# Residue replacements in a minibinder against an HK97 gp10 family phage protein

The target is an HK97 gp10 family phage protein from Actinomycetes.

Target sequence: MSATLRVRGGKRLRRTLRKAGVDLKRLKAANKAAAEIAKSAAVAATPVGGPYKKAGRGRPRTGGRLKATVRSFASQRSGQIRAGNASRVPYAAPVHWGWPRTKGVQGSGIRPNPWMSTAAKATEPAWLKEYERHVDAIIDSVKGA

Starting binder sequence: MLKFHIDAFGISRDDDGNPKITVEILIKRDDGIRRYKEITAIGKTSEEADRKAQEKIQKAIDEFDNE

Predicted structure:
Amino acid sequence: MSATLRVRGGKRLRRTLRKAGVDLKRLKAANKAAAEIAKSAAVAATPVGGPYKKAGRGRPRTGGRLKATVRSFASQRSGQIRAGNASRVPYAAPVHWGWPRTKGVQGSGIRPNPWMSTAAKATEPAWLKEYERHVDAIIDSVKGA
Amino acid sequence: MLKFHIDAFGISRDDDGNPKITVEILIKRDDGIRRYKEITAIGKTSEEADRKAQEKIQKAIDEFDNE
């Protein structure tokens, strides 16, 4: 049974497991475990010294703020990593995609650093393997071995 | 003057395993009116999804400027 079929058939997998009486919370756990792997890499790769490093009074303020917003989430359908916080860290997307210079605004341009996408891509073999391990265990439990 | 903030963005996969990006945008006008937009971009590669998301973010900003 190949990993490619499971990835391409997420809706089919959920339907099949539901018909077999499987509690789909087990898929949420699989998705969470996978997302945690991507999250760990994303946290490690999060830029430090962002836009507040030289701007405010006193000490630089960039150290861990963006990094601290990187979290994992999961549902029965998918796992996700997220970054940003509108109140305290409104600059996650500008850091990821870059920001064109605003005419007349000093320091408004930001070069792209797509660290979230890069981390998710780089860890795909690992988090996919972890996801498949969980799914294989679920399938084995239904067969009753 | 138009101001906007990105509340958060997330990276996931769709049911077929394609890279998927969601972005939550708060757009704030000079008159204090707020517009919330959520965009979704899916690509065959992470790079394609990133590019599509960036394009949709810019489109949302441009559309708000024209209202």

All structures and effects on binding described here are computed predictions, not measurements.

## Step 1: Pro19→Tyr

Q: Pro19, on the binder's second strand, has no steady contact with the target. What does tyrosine do here?

A: It is expected to hurt badly, so the starting design remains the current lead. Tyr19 hydrogen-bonds to target Glu124 and rests against Trp127, but the binder shifts, losing its Ile11 packing with target Ile81 and its Asp15 salt bridge to target Arg77. The new contacts may come at the cost of the overall fit.

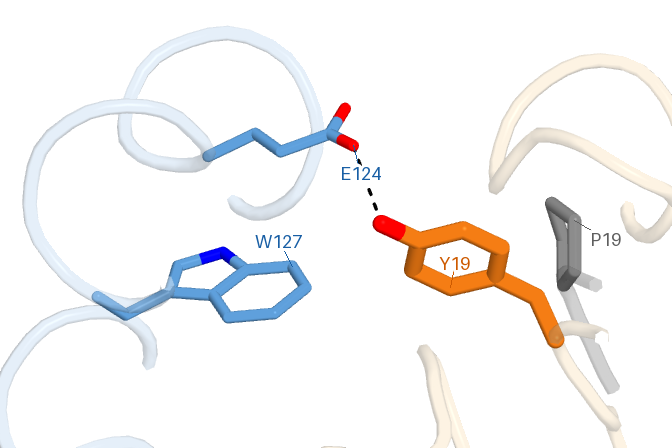
Pro19→Tyr beside target Glu124 and Trp127, with the old side chain gray, the new one orange and target residues blue. Here and below, any dashes link polar atoms that lie close in one sampled model; the description keeps to bonds found in a majority of the models.

## Step 2: Ile6→Phe and Arg13→Gln

Q: On the binder's first strand, Ile6 touches target Ala93, while Arg13 forms a salt bridge with target Glu124 and lies against Trp127. How do phenylalanine and glutamine compare?

A: The pair is expected to hurt and is dropped. Phe6 reaches target Ala93, Pro94, Trp99 and Val105, but neutral Gln13 loses the salt bridge, and binder Phe9 loses contact with target Trp97. Either replacement could be responsible.

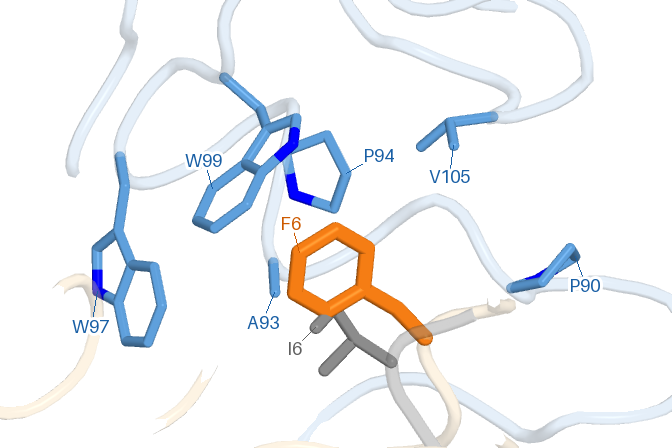
Ile6→Phe among target Pro90, Ala93, Pro94, Trp97, Trp99 and Val105.

## Step 3: Ile57→Leu

Q: Ile57, in the binder's helix, sits against target Trp97. What follows from using its isomer, leucine?

A: This is expected to hurt greatly, and isoleucine stays. Leu57 still meets Trp97, but the binder moves and its Asp7 loses backbone hydrogen bonds to target Asn85 and Ala86. Different branching may change how the helix seats, displacing the strand too.

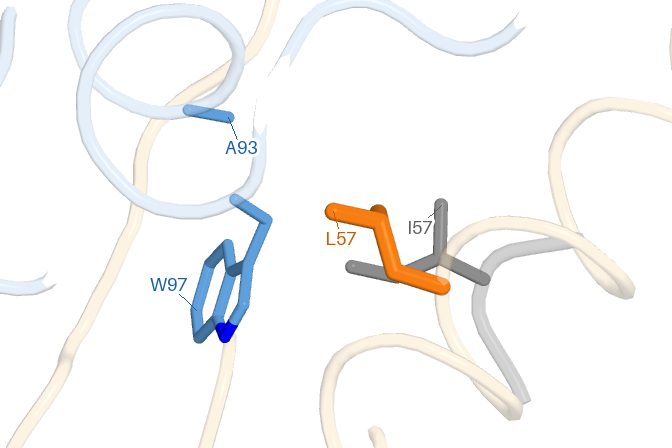
Ile57→Leu near target Ala93 and Trp97.

## Step 4: Ile6→Gly and Asp7→Ser

Q: Binder Ile6 contacts target Ala93, and binder Asp7 makes backbone hydrogen bonds with target Asn85 and Ala86. What happens when both shrink?

A: Together they are expected to help, and the variant becomes the current lead. Gly6 only grazes the target, while Ser7 takes over the contact with Ala93 and hydrogen-bonds to the backbone of target Pro90, Ala92 and Ala93. A small hydroxyl group plausibly suits the exposed backbone where this target helix begins, though neither replacement is tested alone.

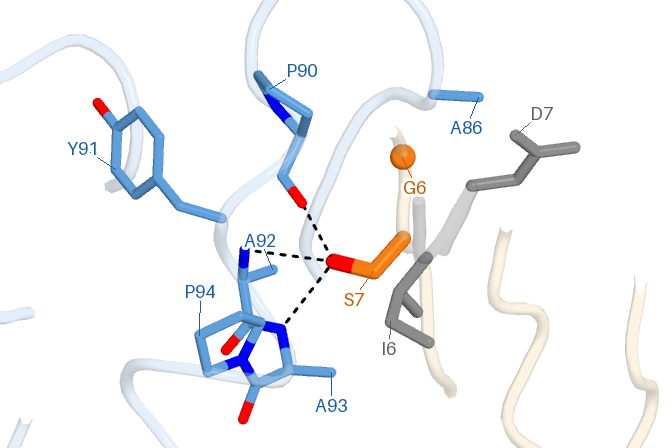
Ile6→Gly and Asp7→Ser beside target Ala86 and Pro90 through Pro94.

## Step 5: Phe9→Pro

Q: Phe9, on the binder's first strand, pairs its backbone with target Ala83 and nestles among Ala83, Ala92, Ala93, His96, Trp97, Trp115 and Met116. How does proline fare?

A: Proline is expected to hurt severely and is discarded. The binder can no longer be placed reliably on the target. Proline lacks both an aromatic ring and a backbone NH, so it probably undermines pocket filling and strand pairing at once.

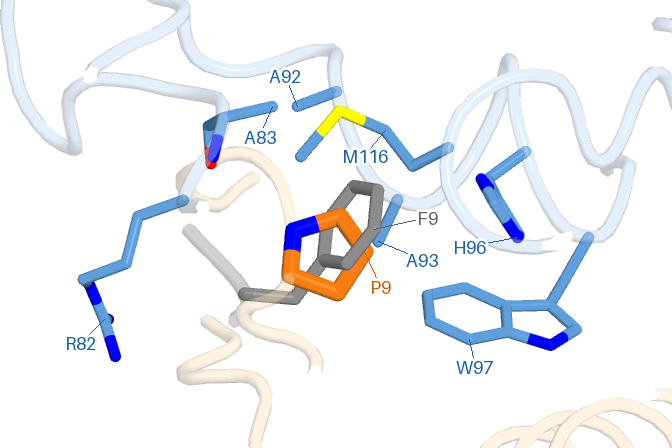
Phe9→Pro, overlaid on the earlier design's pose, with target Ala83, His96, Trp97 and Met116.

## Step 6: His5→Ile

Q: His5, on the binder's first strand, only brushes target Ala86 and Pro90. What is the effect of isoleucine?

A: Isoleucine is expected to help and joins Gly6 and Ser7 in the current lead. It too makes only glancing contacts. Binder Thr22 gains a hydrogen bond to target Arg82, while binder Ser7 and Gln54 each lose one. These contacts do not clearly explain the gain.

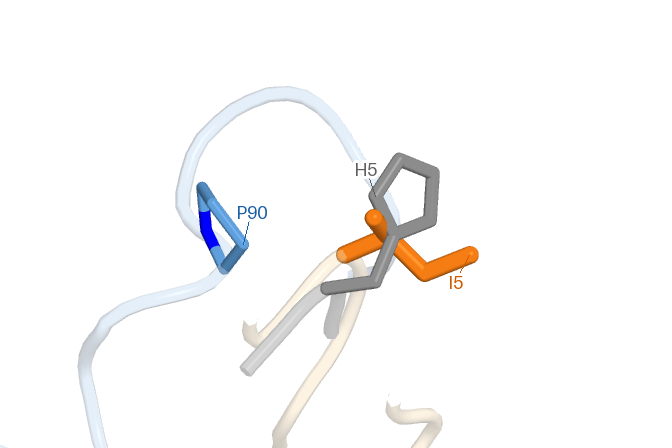
His5→Ile next to target Pro90.

## Step 7: Gly10→Lys and Arg13→Lys

Q: On the first strand, binder Gly10 skims target Gln80, Ile81 and Arg82, and binder Arg13 engages target Glu124 and Trp127. What if both become lysine?

A: The combination is expected to hurt, so neither is kept. Lys13 preserves arginine's contacts. Lys10 presses against target Gln80 and Arg82, and Arg82 loses its links to binder Thr22 and Glu24. Repulsion between Lys10 and Arg82 is a plausible cause, but it is not isolated.

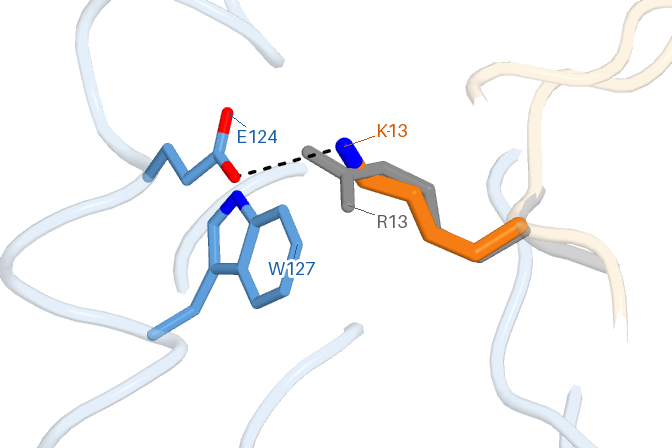
Arg13→Lys with target Glu124 and Trp127.

## Step 8: Gly6→Gln and Asp16→Glu

Q: Binder Gly6 lightly touches target Ala86 and Pro90, and Asp16, in a binder loop, grazes target Gly9. What do longer residues do?

A: Predicted binding is about the same, and the current lead stands. Gln6 rests on target Ser87, while Glu16 just reaches target Val7 and Arg8. Glycine therefore seems dispensable at position 6.

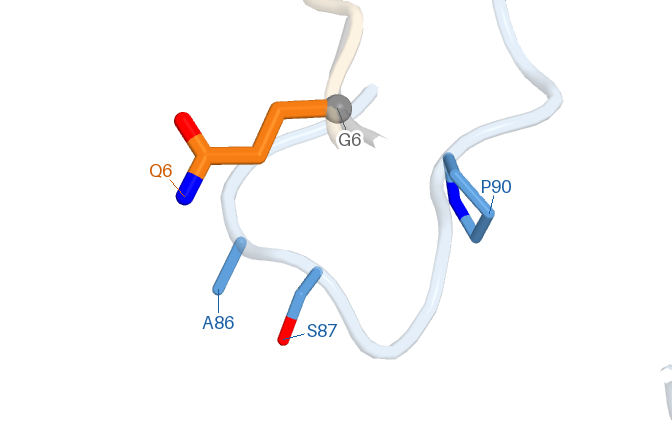
Gly6→Gln near target Ala86, Ser87 and Pro90.

## Step 9: Phe4→Ile

Q: Phe4, on the binder's first strand, lies against target Pro94 and Trp99. How does an aliphatic side chain compare?

A: It is expected neither to help nor to hurt, and Phe4 stays. Ile4 touches the same two residues, suggesting that this patch accepts a hydrophobic partner without a ring. Binder Asp65 also gains a salt bridge to target Lys103.

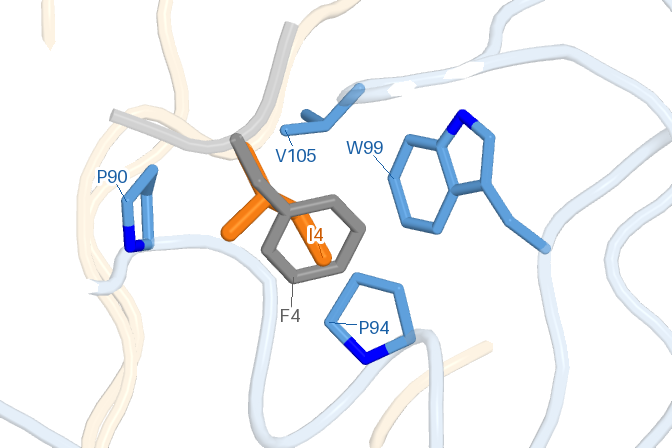
Phe4→Ile with target Pro90, Pro94, Trp99 and Val105.

## Step 10: Phe4→Tyr and Phe9→His

Q: Binder Phe4 covers target Pro94 and Trp99, and binder Phe9 fills the pocket around target Trp97 and Met116. What comes of more polar rings?

A: They are expected to hurt badly and are set aside. No dependable bound arrangement emerges. Histidine may be too small and polar for the largely hydrophobic pocket, although this step alone cannot separate the replacements.

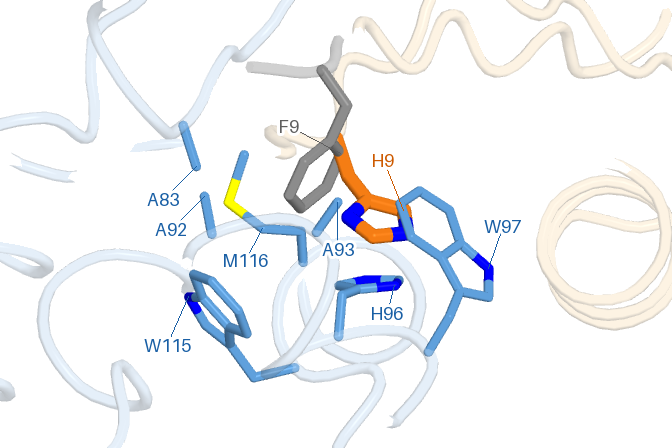
Phe9→His, overlaid on the earlier design's pose, among target Ala83, His96, Trp97, Trp115 and Met116.

## Step 11: Phe4→Tyr and Glu24→Met

Q: Binder Phe4 contacts target Pro94 and Trp99, while Glu24, on the binder's second strand, forms a salt bridge with target Arg82. How do tyrosine and methionine fare?

A: Little change is expected, and neither is adopted. Tyr4 keeps both contacts and adds target Ala93, while Met24 finds no steady partner. The salt bridge appears optional, and the tolerance of Tyr4 points to His9 as the problem in step 10.

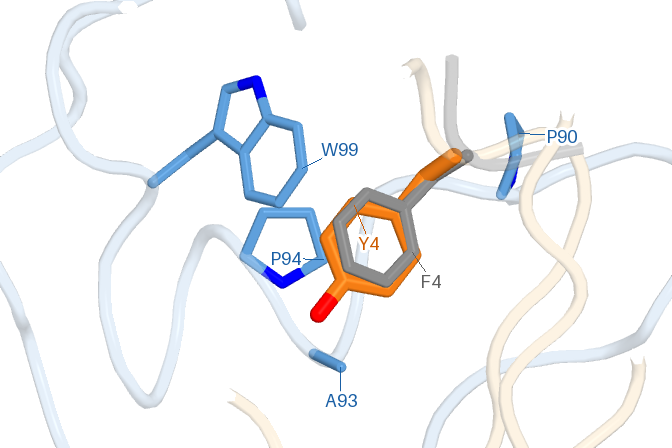
Phe4→Tyr beside target Pro90, Ala93, Pro94 and Trp99.

## Step 12: Leu2→Val and Asp15→Glu

Q: Leu2, early in the binder's first strand, grazes target Trp99 and Val105. Asp15, in a binder loop, has a backbone hydrogen bond to target Gly10 and a salt bridge to Arg14. What do chemically similar residues do?

A: The prediction hardly moves, so the current lead is retained. Val2 brushes target Val105. Glu15 loses the backbone bond but pairs with both target Arg14 and Arg77, perhaps an even trade.

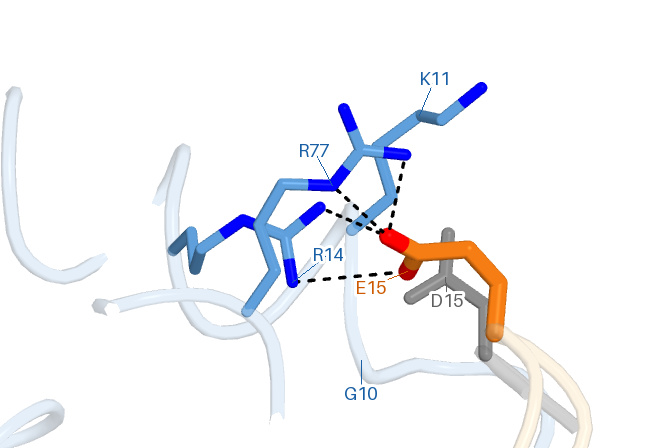
Asp15→Glu with target Gly10, Lys11, Arg14 and Arg77.

## Step 13: Glu24→Lys and Ala53→Val

Q: Binder Glu24 pairs with target Arg82, and Ala53, in the binder's helix, touches target Trp97. What follows from reversing one's charge and enlarging the other?

A: No real difference is expected, and neither is carried forward. Lys24 has no lasting target contact, and Val53 still meets Trp97. Again, the salt bridge to Arg82 seems to matter little.

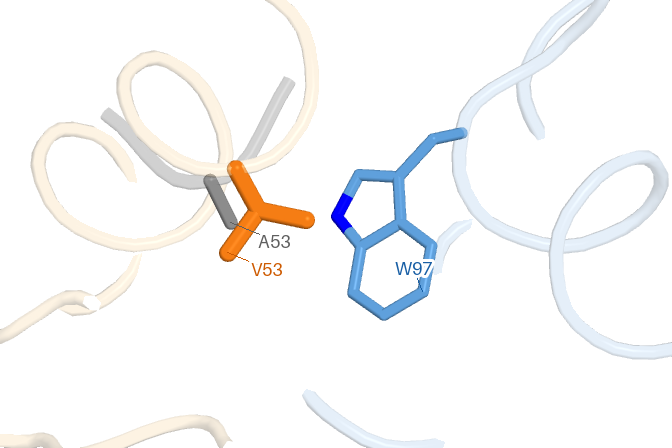
Ala53→Val next to target Trp97.

## Step 14: Ser7→Val and Ala8→Tyr

Q: Binder Ser7 hydrogen-bonds to the backbone of target Pro90, Ala92 and Ala93, and its strand neighbor Ala8 sits on target Gly84. What do bulkier residues do?

A: These replacements are expected to hurt greatly and are dropped. Val7 touches target Pro90 and Ala93 without the hydrogen bonds, while Tyr8 stays on Gly84. The missing serine hydroxyl, the added bulk at position 8, or both could be responsible.

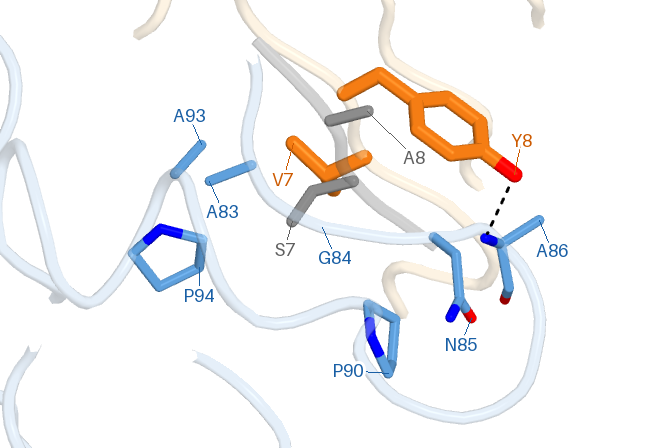
Ser7→Val and Ala8→Tyr near target Gly84, Asn85, Pro90 and Ala93.

## Step 15: Phe9→Ala and Gln54→Met

Q: Binder Phe9 occupies the target's hydrophobic pocket, and Gln54, in the binder's helix, leans on target Trp97. How do alanine and methionine compare?

A: The pair is expected to hurt severely, leaving the current lead in place. Met54 still contacts Trp97. Ala9 keeps the backbone bond to target Ala83, but its packing is reduced to Trp97 alone. An emptied pocket is the likeliest cause, consistent with the other Phe9 replacements, though Met54 may contribute.

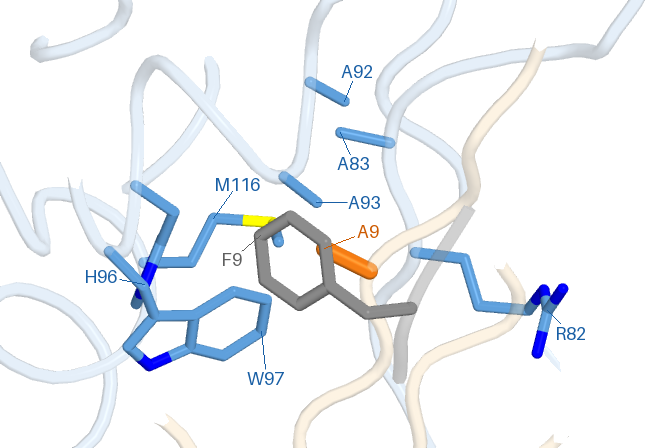
Phe9→Ala among target Ala83, Ala92, Ala93, His96, Trp97 and Met116.

## Step 16: Asp50→Ala

Q: Asp50, in the binder's helix, hydrogen-bonds to target Trp97 and Ser117. What happens without its carboxylate?

A: Removing it is expected to hurt a great deal, so Asp50 stays. Ala50 retains only a backbone hydrogen bond to Trp97, and binder Ser46 loses contact with target Lys121. The carboxylate's hydrogen bonds probably anchor the helix.

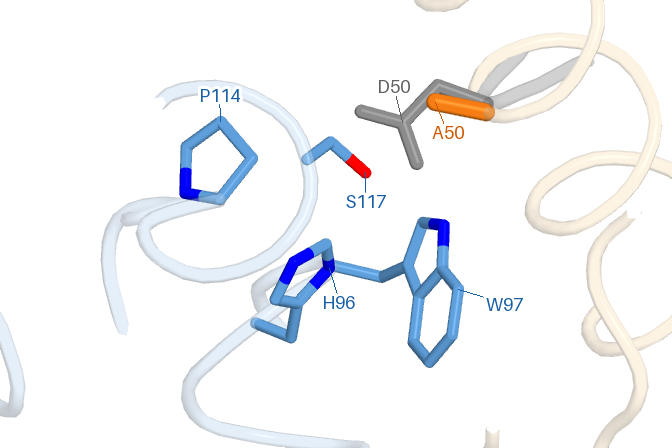
Asp50→Ala with target His96, Trp97, Pro114 and Ser117.

## Step 17: Ala8→Phe and Ile21→Val

Q: Binder Ala8 rests on target Gly84, and Ile21, on the binder's second strand, touches target Trp97. What if the first grows and the second shrinks?

A: This is expected to hurt and is not kept. Both contacts persist and Phe8 adds target Arg82, but Arg82 parts from binder Thr22 and Glu24, and binder Asp50 loses a hydrogen bond to Trp97. Crowding at position 8 or looser packing around Trp97 could explain it.

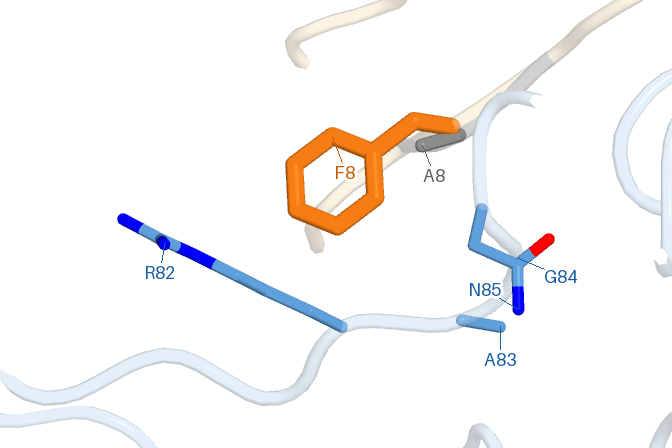
Ala8→Phe beside target Arg82, Ala83, Gly84 and Asn85.

## Step 18: Ile5→Glu and Glu47→Arg

Q: Binder Ile5 skims target Ala86, Ser87 and Pro90, while Glu47, in the binder's helix, forms a salt bridge with target Lys121. What do these changes of charge do?

A: The expected effect is roughly neutral, and the current lead holds. Glu5 scarcely meets the target, and Arg47 loses contact with Lys121. Both positions seem tolerant, unless their effects cancel.

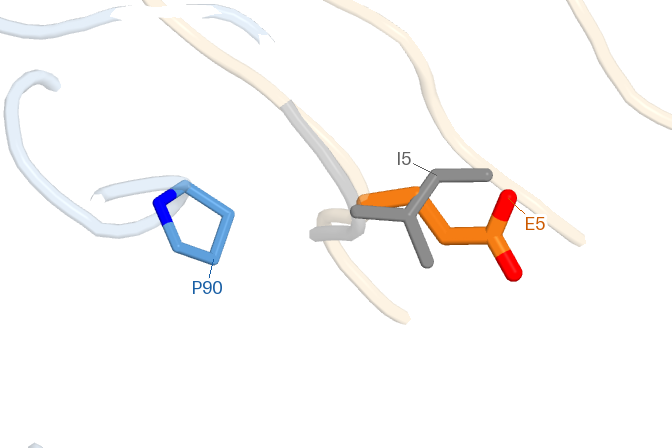
Ile5→Glu next to target Pro90.

## The design with His5→Ile, Ile6→Gly and Asp7→Ser

The best design overall carries the replacements from steps 4 and 6. Together they are expected to help greatly relative to the start, and the interface is predicted with confidence.

Final binder sequence: MLKFIGSAFGISRDDDGNPKITVEILIKRDDGIRRYKEITAIGKTSEEADRKAQEKIQKAIDEFDNE

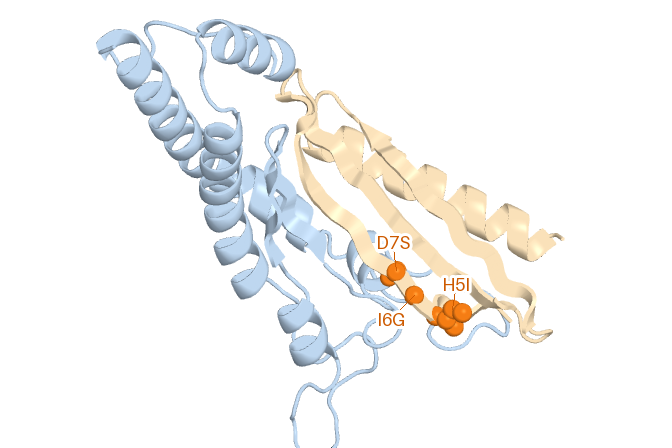
The whole complex, with the target pale blue, the binder pale orange and the side chains that differ from the start as orange spheres.

## What this target wants from a binder

The predictions favor a binder strand that pairs with target Ile81 and Ala83 and places Phe9 in the hydrophobic pocket. They also favor binder Asp50 hydrogen-bonding to target Trp97 and Ser117, with binder Ile57 against Trp97. Paired replacements suggest a preference for a small hydroxyl side chain at binder position 7, a small residue at 8 and a positive charge at 13, facing target Glu124. Isoleucine is preferred to histidine at position 5, for unclear reasons.

Binder position 4 accepts several hydrophobic or aromatic side chains, and the salt bridges from positions 24 and 47 appear optional. The predictions disfavor replacing Phe9 with proline, histidine or alanine, removing the Asp50 carboxylate and probably putting a positive charge at position 10, beside target Arg82. They also disfavor Tyr19 and Leu57, which make local contacts but shift the whole binder.